Side-chain replacements in a minibinder against a GreA/GreB family elongation factor

The target is a GreA/GreB family elongation factor from Chitinophagaceae, or possibly one domain of it, with the sequence: MHNKENIYRAFLQLIREKVLNLQTILGDLRESASNETKSTAGDKHETALAMLQIEQENTRRQLADAMEQLGVMEKLDYGHGGERVGKGSLVGTDRGMFLLAAAVGKIKVPGNRINEGSKIAEETKFGTSSKIEEEAKFKEGSYVAVQTIISISPQSPLGKALTGKRVGDKVEVNKLEYRIISVE

The starting design is a helical minibinder of 89 residues: HSDEEYLERYQDVVLEFLAMNMPEDYTTDDENQEEIREIVRRSFRNGEIDRKLFQREMDKFLKKIGSGFVPDYESLFEDFDEVAAKLRQ

This is the structural model for those sequences.
């Protein structure tokens, strides 16, 4: 069982961290470029400065995109579910689970509970977990399957195809077929 | 699993990644999809993707079609790793 608020908060944190990382990278690039303009090192200096300026421009563009995505996520009305897929919908398909919001990446969350005699649960354990996470698994006698959720924009090819659809509908994007299993 | 099965899975992963992440419909055109498949094929060797070659060719293609999209290659390469893991038996 997925908690939509927790999913939303996880994506919001993800895009906030991306914005902060890009701001840090841009600051570092500006400092490096400043150091190059203070140098007297001939032709290599000019080439290095040009490369830093290109990287700054690319980073600024990425930051602008990330800030736009952050704005979309902060204003998202994820709490009003409808029968039809729209902005804010959590869409389950046979090829994955998607949040229609902004193209901000993917997260992995505890999915539906799996109780199959503990063999698969043991094989699906991922690396070292926090002490609390391991204690929860022992208490319940099962391991919850990891569910990947991907946040996509309604303007993306897949987002456009899913918009307006409902449970039981099929969409085709890039010759891949998606069957809608749930809309929340 | 055969090299053809791996190649087709990588091609599907890239096309799906673009369908999910691009803000424009550039990749819904059959000619663009075929070029993307060919980029994957040229980068494919011994069941794996040469990631430096793939990234260079993909960036060149995106520039050619006039897209300002900058792929999150780290995320895409994680998807490549998952493909390889799922195909092992």
């Amino acid at each position: 069982m997925h908690n939509k608020e927790n999913i939303y908060r996880a994506f919001l944190q993800l895009i906030r961290e991306k914005v902060l990382n890009l701001q840090t990278i841009l600051g570092d690039l500006r400092e490096s470029a400043s150091n190059e303009t203070k140098s007297t090192a001939g032709d290599k200096h000019e080439t290095a400065l040009a490369m830093l300026q290109i990287e700054q421009e690319n980073t600024r563009r990425q930051l602008a995109d990330a800030m736009e995505q952050l704005g979309v996520m902060e204003k998202l009305d994820y709490g009003h579910g409808g029968e039809r897929v729209g902005k804010g919908s959590l869409v389950g398909t046979d090829r994955g689970m998607f949040l229609l919001a902004a193209a901000v990446g993917k997260i992995k969350v505890p999915g539906n509970r799996i109780n199959e005699g503990s063999k698969i649960a043991e094989e699906t354990k991922f690396g070292t977990s926090s002490k609390i996470e391991e204690e929860a698994k022992f208490k319940e006698g099962s391991y919850v399957a990891v569910q990947t959720i991907i946040s996509i924009s309604p303007q993306s090819p897949l987002g456009k195809a899913l918009t307006g659809k409902r449970v039981g509908d099929k969409v085709e994007v890039n010759k891949l077929e998606y069957r809608i299993i749930s809309v929340e | 699993h055969s090299d053809e099965e791996y190649l087709e899975r990588y091609q599907d992963v890239v096309l799906e990644f673009l369908a999910m992440n691009m803000p424009e419909d550039y990749t819904t055109d059959d000619e663009n999809q075929e070029e993307i498949r060919e980029i994957v094929r040229r980068s494919f060797r011994n069941g794996e993707i040469d990631r430096k070659l793939f990234q260079r060719e993909m960036d060149k293609f995106l520039k050619k079609i006039g897209s300002g999209f900058v792929p999150d290659y780290e995320s895409l390469f994680e998807d490549f790793d998952e493909v390889a893991a799922k195909l092992r038996q």

The site centres on a hydrophobic patch of the target, made of the strand residues F98, I150, I152, V173, L176 and Y178 and the helical residues P157 and L158. Around it lie N174 and the basic residues R95, K106, K108, K160 and K175. The binder lays helix 1 across the patch, while helices 2, 3 and 5 reach the polar surroundings. All structures and binding effects described here are computed, and however reasonable they seem, none has been measured. Each variant is built on the running best, initially the starting design, and compared with it.

The double replacement E16Q/M20V, in helix 1, is predicted to strengthen binding. Q16 gives up the glutamate's salt bridge to target R95 and its contact with L176, keeps the hydrogen bond and packing with Y178, and adds contact with F98. V20 touches only target I152, whereas methionine also reached F98, I150 and L158. Elsewhere, binder S75 and E78 engage target K106, and target N174 gains packing from binder L15 but loses its hydrogen bond to Q33. A neutral amide may suit the aromatic patch better than a charge does, although neither replacement can be credited separately. This variant becomes the running best.

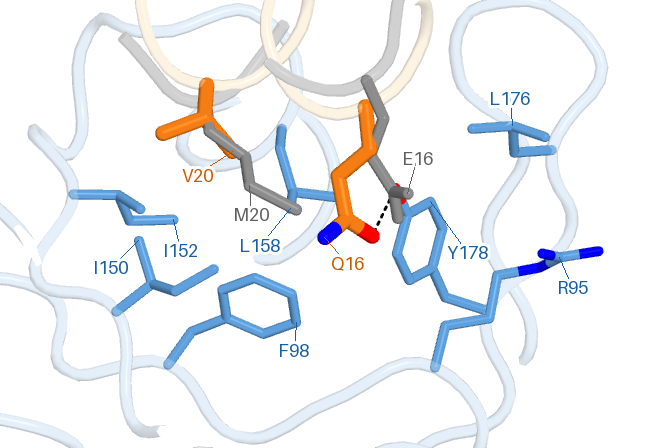
E16Q/M20V, with old side chains in gray, new ones in orange, and target residues, including R95, F98, I152 and Y178, in blue. Dashes in these pictures mark polar contacts in a single prediction; some don't hold up in repeat predictions, and the text doesn't count them.

S75D, in helix 5, leaves predicted affinity about where it was. The aspartate keeps the backbone hydrogen bond to target K106 and adds a salt bridge to it. Since binder E78 already pairs with that lysine, another acid may have little to offer. The running best retains serine.

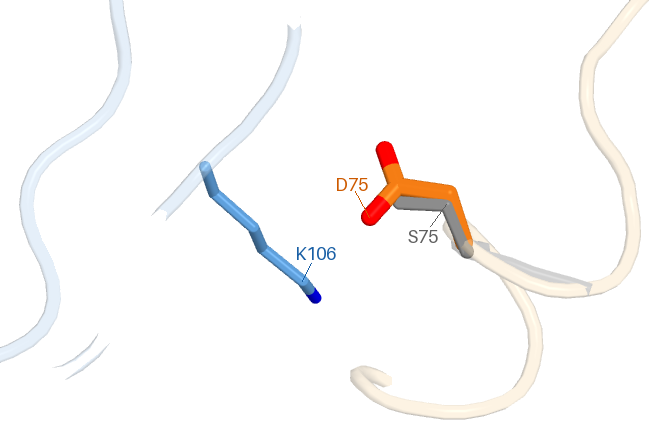
S75D beside target K106, with the old binder laid onto the new pose.

With A19Q/E82Q, predicted affinity falls sharply. In the running best, A19 in helix 1 makes a backbone-to-backbone hydrogen bond with target L158, and E82 in helix 5 forms a salt bridge with target K108. The variant cannot be placed reliably on the target, so its contacts are unknown. Crowding where the backbones meet, loss of the charge pair, or both could be responsible. Neither replacement is kept.

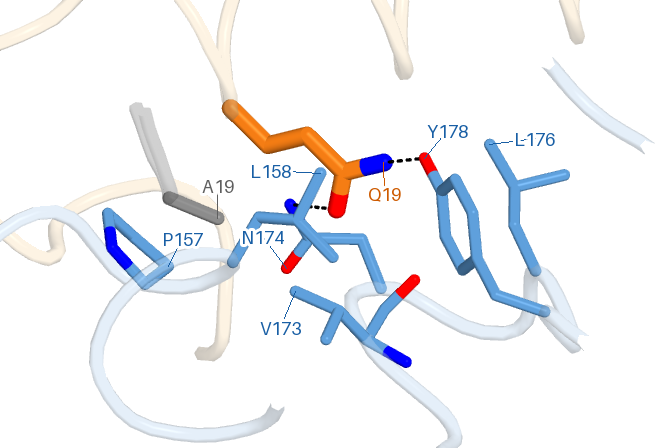
A19Q among target P157, L158, V173, N174, L176 and Y178.

A19I is predicted to be severely damaging. Isoleucine preserves the backbone bond to target L158 and touches P157, V173, N174 and Y178, but binder L15 loses its backbone hydrogen bond to N174. The branched side chain probably needs more room than this close approach allows, disturbing the seating of helix 1 despite the added contacts. Alanine stays.

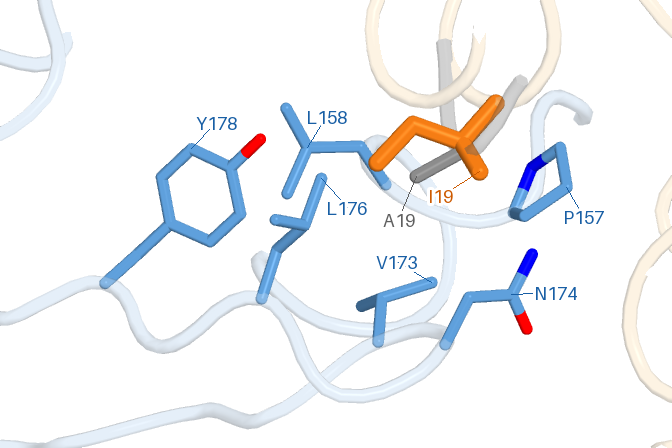
A19I with target P157, L158, V173, N174, L176 and Y178.

The modelled interaction gets weaker with E78I, in helix 5. Glutamate lies against target K106 and forms a salt bridge with it, whereas isoleucine finds no lasting partner, and the backbone bond from binder S75 to K106 also disappears. A hydrocarbon side chain seems a poor match for this charged edge of the site, and the variant is set aside.

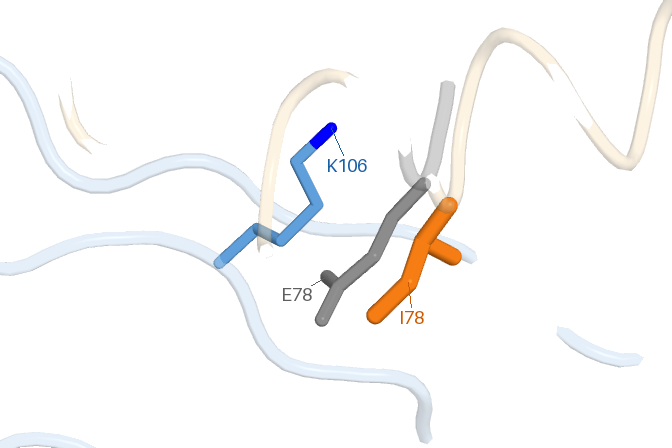
E78I next to target K106.

Q16E/F17Y, in helix 1, is predicted to weaken binding. E16 recovers the salt bridge to target R95 and the contact with L176, but no longer rests against F98 and Y178, although it still hydrogen-bonds to the latter. Binder S75 and E78 lose their bonds to target K106. Position 17 makes no persistent target contact with either ring. The result fits a preference for glutamine at 16, but an indirect effect of the tyrosine cannot be excluded. The running best is unchanged.

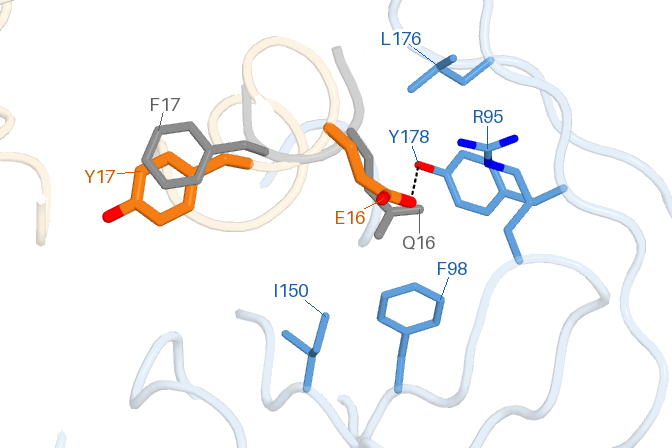
Q16E/F17Y with target R95, F98, I150, L176 and Y178.

Predicted affinity rises with Q33V, in helix 3. Glutamine touches target N174, while valine lies against both N174 and K175 in the same loop. A compact, less flexible side chain may settle there at a lower cost in conformational freedom. The gain comes even though binder S75 and E78 lose their bonds to target K106, which suggests that those bonds are dispensable in this setting. Q33V joins E16Q/M20V in the running best.

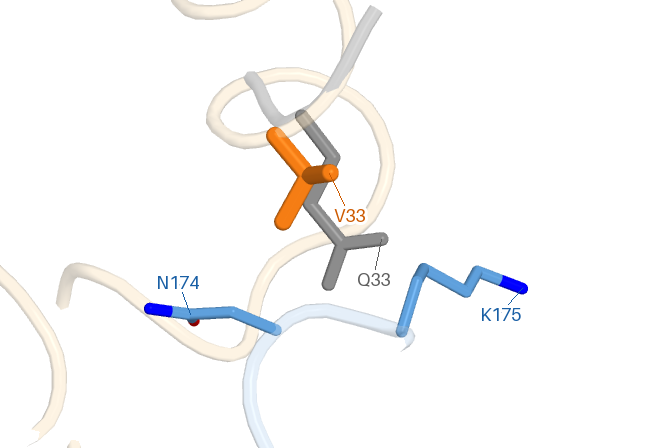
Q33V beside target N174 and K175.

K86E, in helix 5, is predicted to be tolerated, without benefit. The lysine has no stable partner on the target, and the glutamate only grazes target E133. Binder E24 meanwhile loses its salt bridge to target K160. Position 86 appears too peripheral for its charge to matter much, and the replacement is not adopted.

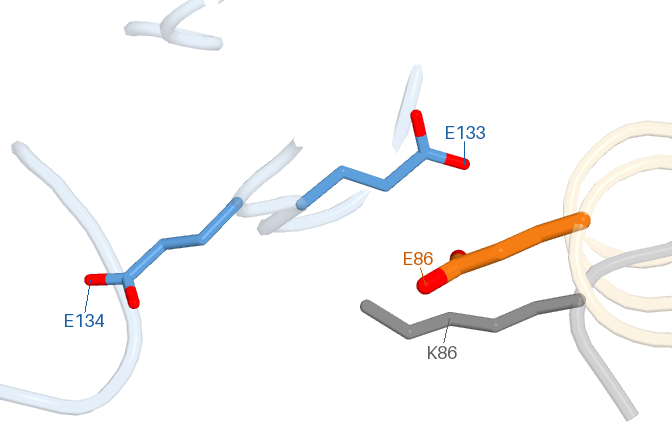
K86E with target E133 and E134.

A19V makes the modelled interaction weaker. In the running best, alanine touches target V173 and holds the backbone bond to L158. Valine keeps both and also presses against P157, L158 and N174. No lost contact explains the decline, but together with the isoleucine result it suggests a space that fits little more than a methyl group. The variant is dropped.

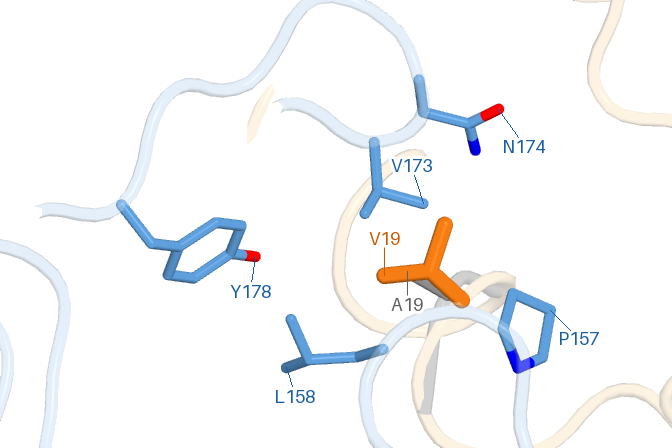
A19V among target P157, L158, V173, N174 and Y178.

E24I, in helix 2, has no appreciable effect on predicted binding. Isoleucine cannot form the glutamate's salt bridge to target K160, but it still lies along that lysine and also reaches P157. Added nonpolar contact may offset the lost charge pair, or the pair may contribute little to begin with. E24 remains in the running best.

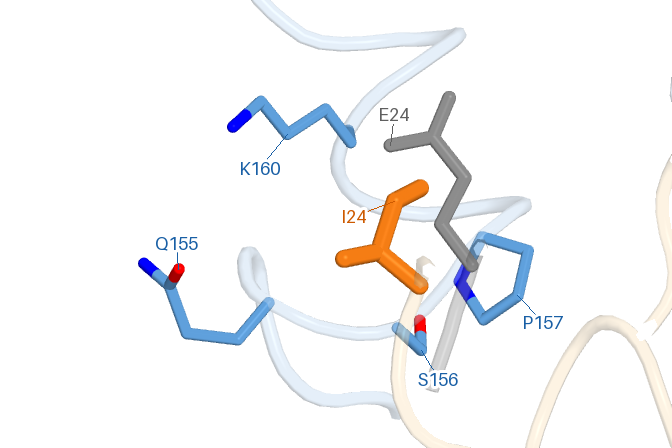
E24I with target Q155, S156, P157 and K160.

For D12E/P23E, predicted affinity holds roughly level. At position 12 in helix 1, either acid pairs with target R95 and touches L176. In the following loop, proline only brushes target P157, whereas E23 hydrogen-bonds to S153 and contacts Q155. The binder shifts on the target, however, and its E24 loses hold of target K160. These gains and losses may cancel, and neither replacement is carried forward.

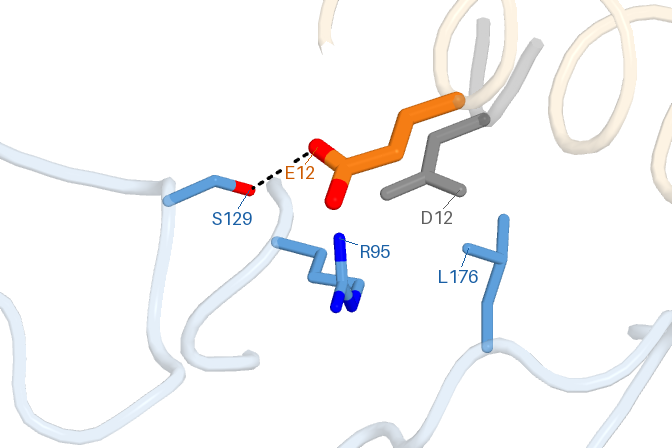
D12E with target R95, S129 and L176.

A19I/E24D is predicted to be damaging. D24 reproduces the packing and salt bridge of glutamate at target K160. I19 keeps the backbone bond but extends its contacts beyond target V173 to P157, L158, N174 and Y178, while binder V33 parts from target K175. Bulk at 19 is the likelier cause, given the earlier result for A19I alone, though the aspartate's share is not isolated. The running best stands.

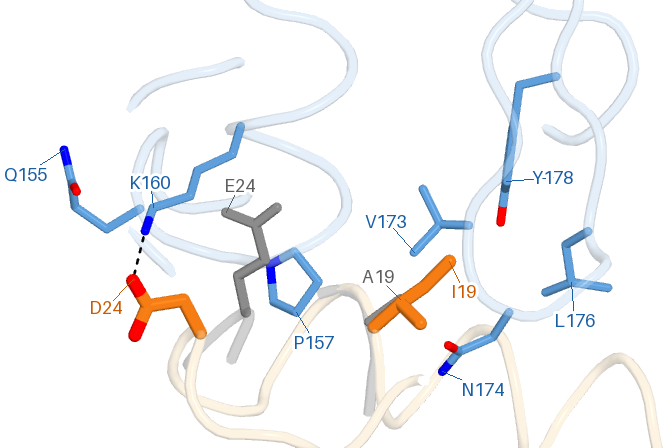
A19I/E24D with target residues including P157, K160, V173, N174 and Y178.

Predicted affinity falls with V33Q/M58L. The restored glutamine touches target N174 and K175 just as valine does, and position 58 in helix 4 has no sustained target contact before or after, so the contacts at these positions do not explain the result. Elsewhere, binder A19 and E24 lose contact with target V173 and K160 respectively, while binder S75 and E78 regain their bonds to K106. The outcome agrees with the earlier advantage of valine at 33, although M58L may contribute. Both replacements are discarded.

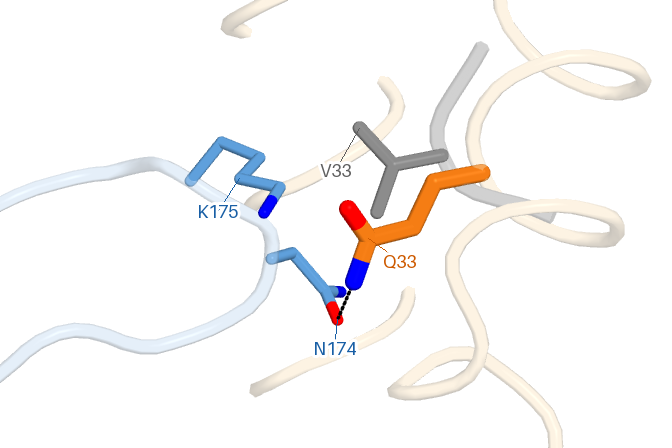
V33Q beside target N174 and K175.

The pair E24P/E82D is predicted to be tolerated, with no net gain. Proline contacts target Q155 and exchanges the salt bridge to K160 for a backbone hydrogen bond. The shorter D82 loses the salt bridges to target K106 and K108 and merely skims K108 and G127, while binder S75 recovers its backbone bond to K106. These outer charge pairs thus appear replaceable, at least in this combination. The running best keeps both glutamates.

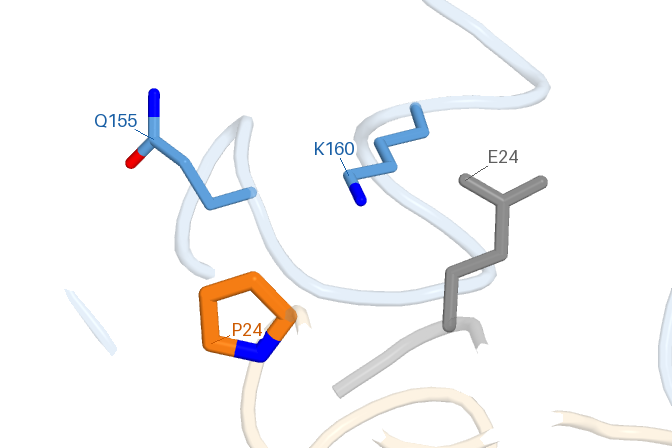
E24P with target Q155 and K160, the old binder superposed on the new pose.

With V20I, in helix 1, the modelled interaction is about as strong as before. Valine touches target I152, and isoleucine extends to I150 and L158 as well. This part of the patch apparently has room for a larger hydrophobic side chain but offers little reward for it. Valine is retained.

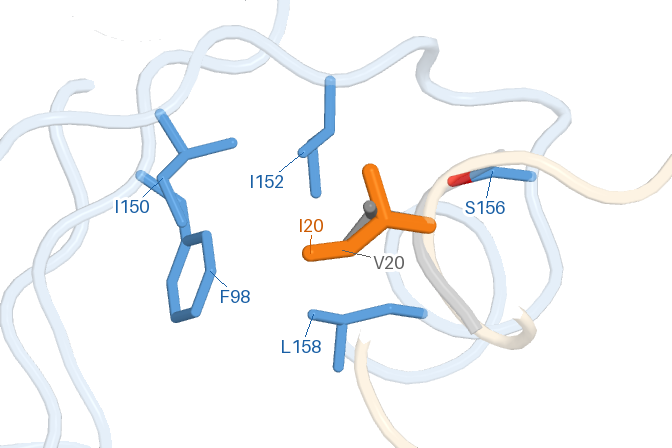
V20I with target F98, I150, I152, S156 and L158.

Combining D12E/V20I makes no clear difference to predicted affinity. E12 preserves the aspartate's salt bridge to target R95 and contact with L176, and I20 spreads from target I152 to F98, I150 and L158. Both positions seem to accept an extra carbon when their chemical character is conserved. The running best does not change.

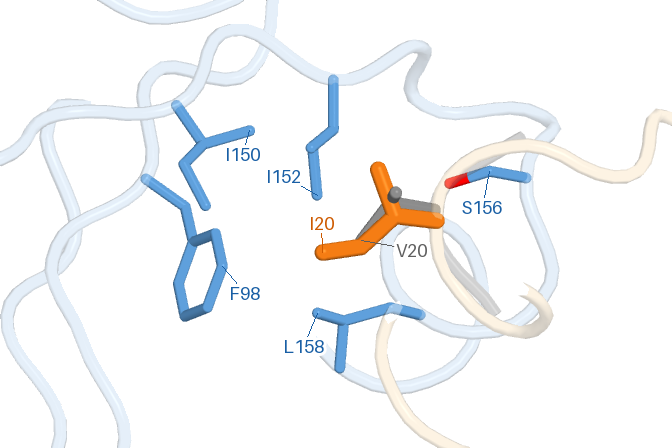
V20I in the D12E/V20I variant, with target F98, I150, I152, S156 and L158.

The best design overall carries E16Q/M20V/Q33V. Its interface is modelled with confidence, and it is predicted to bind much more strongly than the starting design. Its sequence is: HSDEEYLERYQDVVLQFLAVNMPEDYTTDDENVEEIREIVRRSFRNGEIDRKLFQREMDKFLKKIGSGFVPDYESLFEDFDEVAAKLRQ

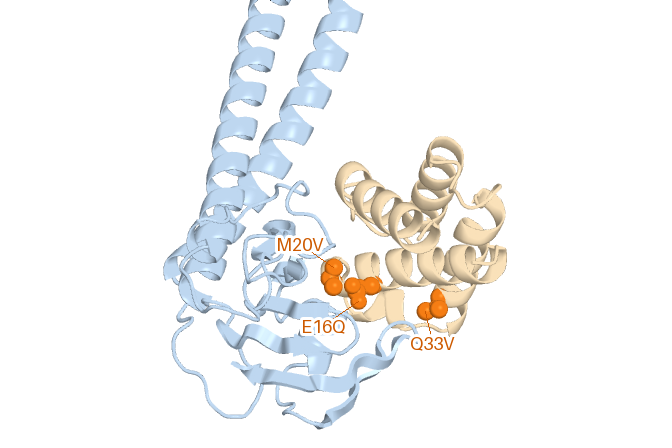
The whole final complex, with the target in pale blue, the binder in pale orange, and side chains that differ from the start as orange spheres.

The predictions favor a binder whose helix 1 sits close against the hydrophobic patch, with backbone hydrogen bonds from L15 to target N174 and from A19 to target L158. The clearest preference is for a small side chain, alanine, at 19. Position 20 accepts valine or isoleucine against target I152, and neutral glutamine appears to suit position 16 beside target F98 and Y178, although it was never varied alone. In helix 3, compact valine is favored over glutamine at 33, against target N174 and K175.

Around this core, the favored design presents acids to the target's basic residues: binder D12 to R95, E24 to K160, D30 to K175, D79 to K106, and E82 to K106 and K108. This rim allows some freedom, since either acid serves at 12, position 24 tolerates uncharged residues, and an added acid at 75 or 86 brings no predicted gain. The predictions argue against isoleucine in place of the glutamate at 78 and, most consistently, against enlarging position 19, even when the larger side chain touches more of the target.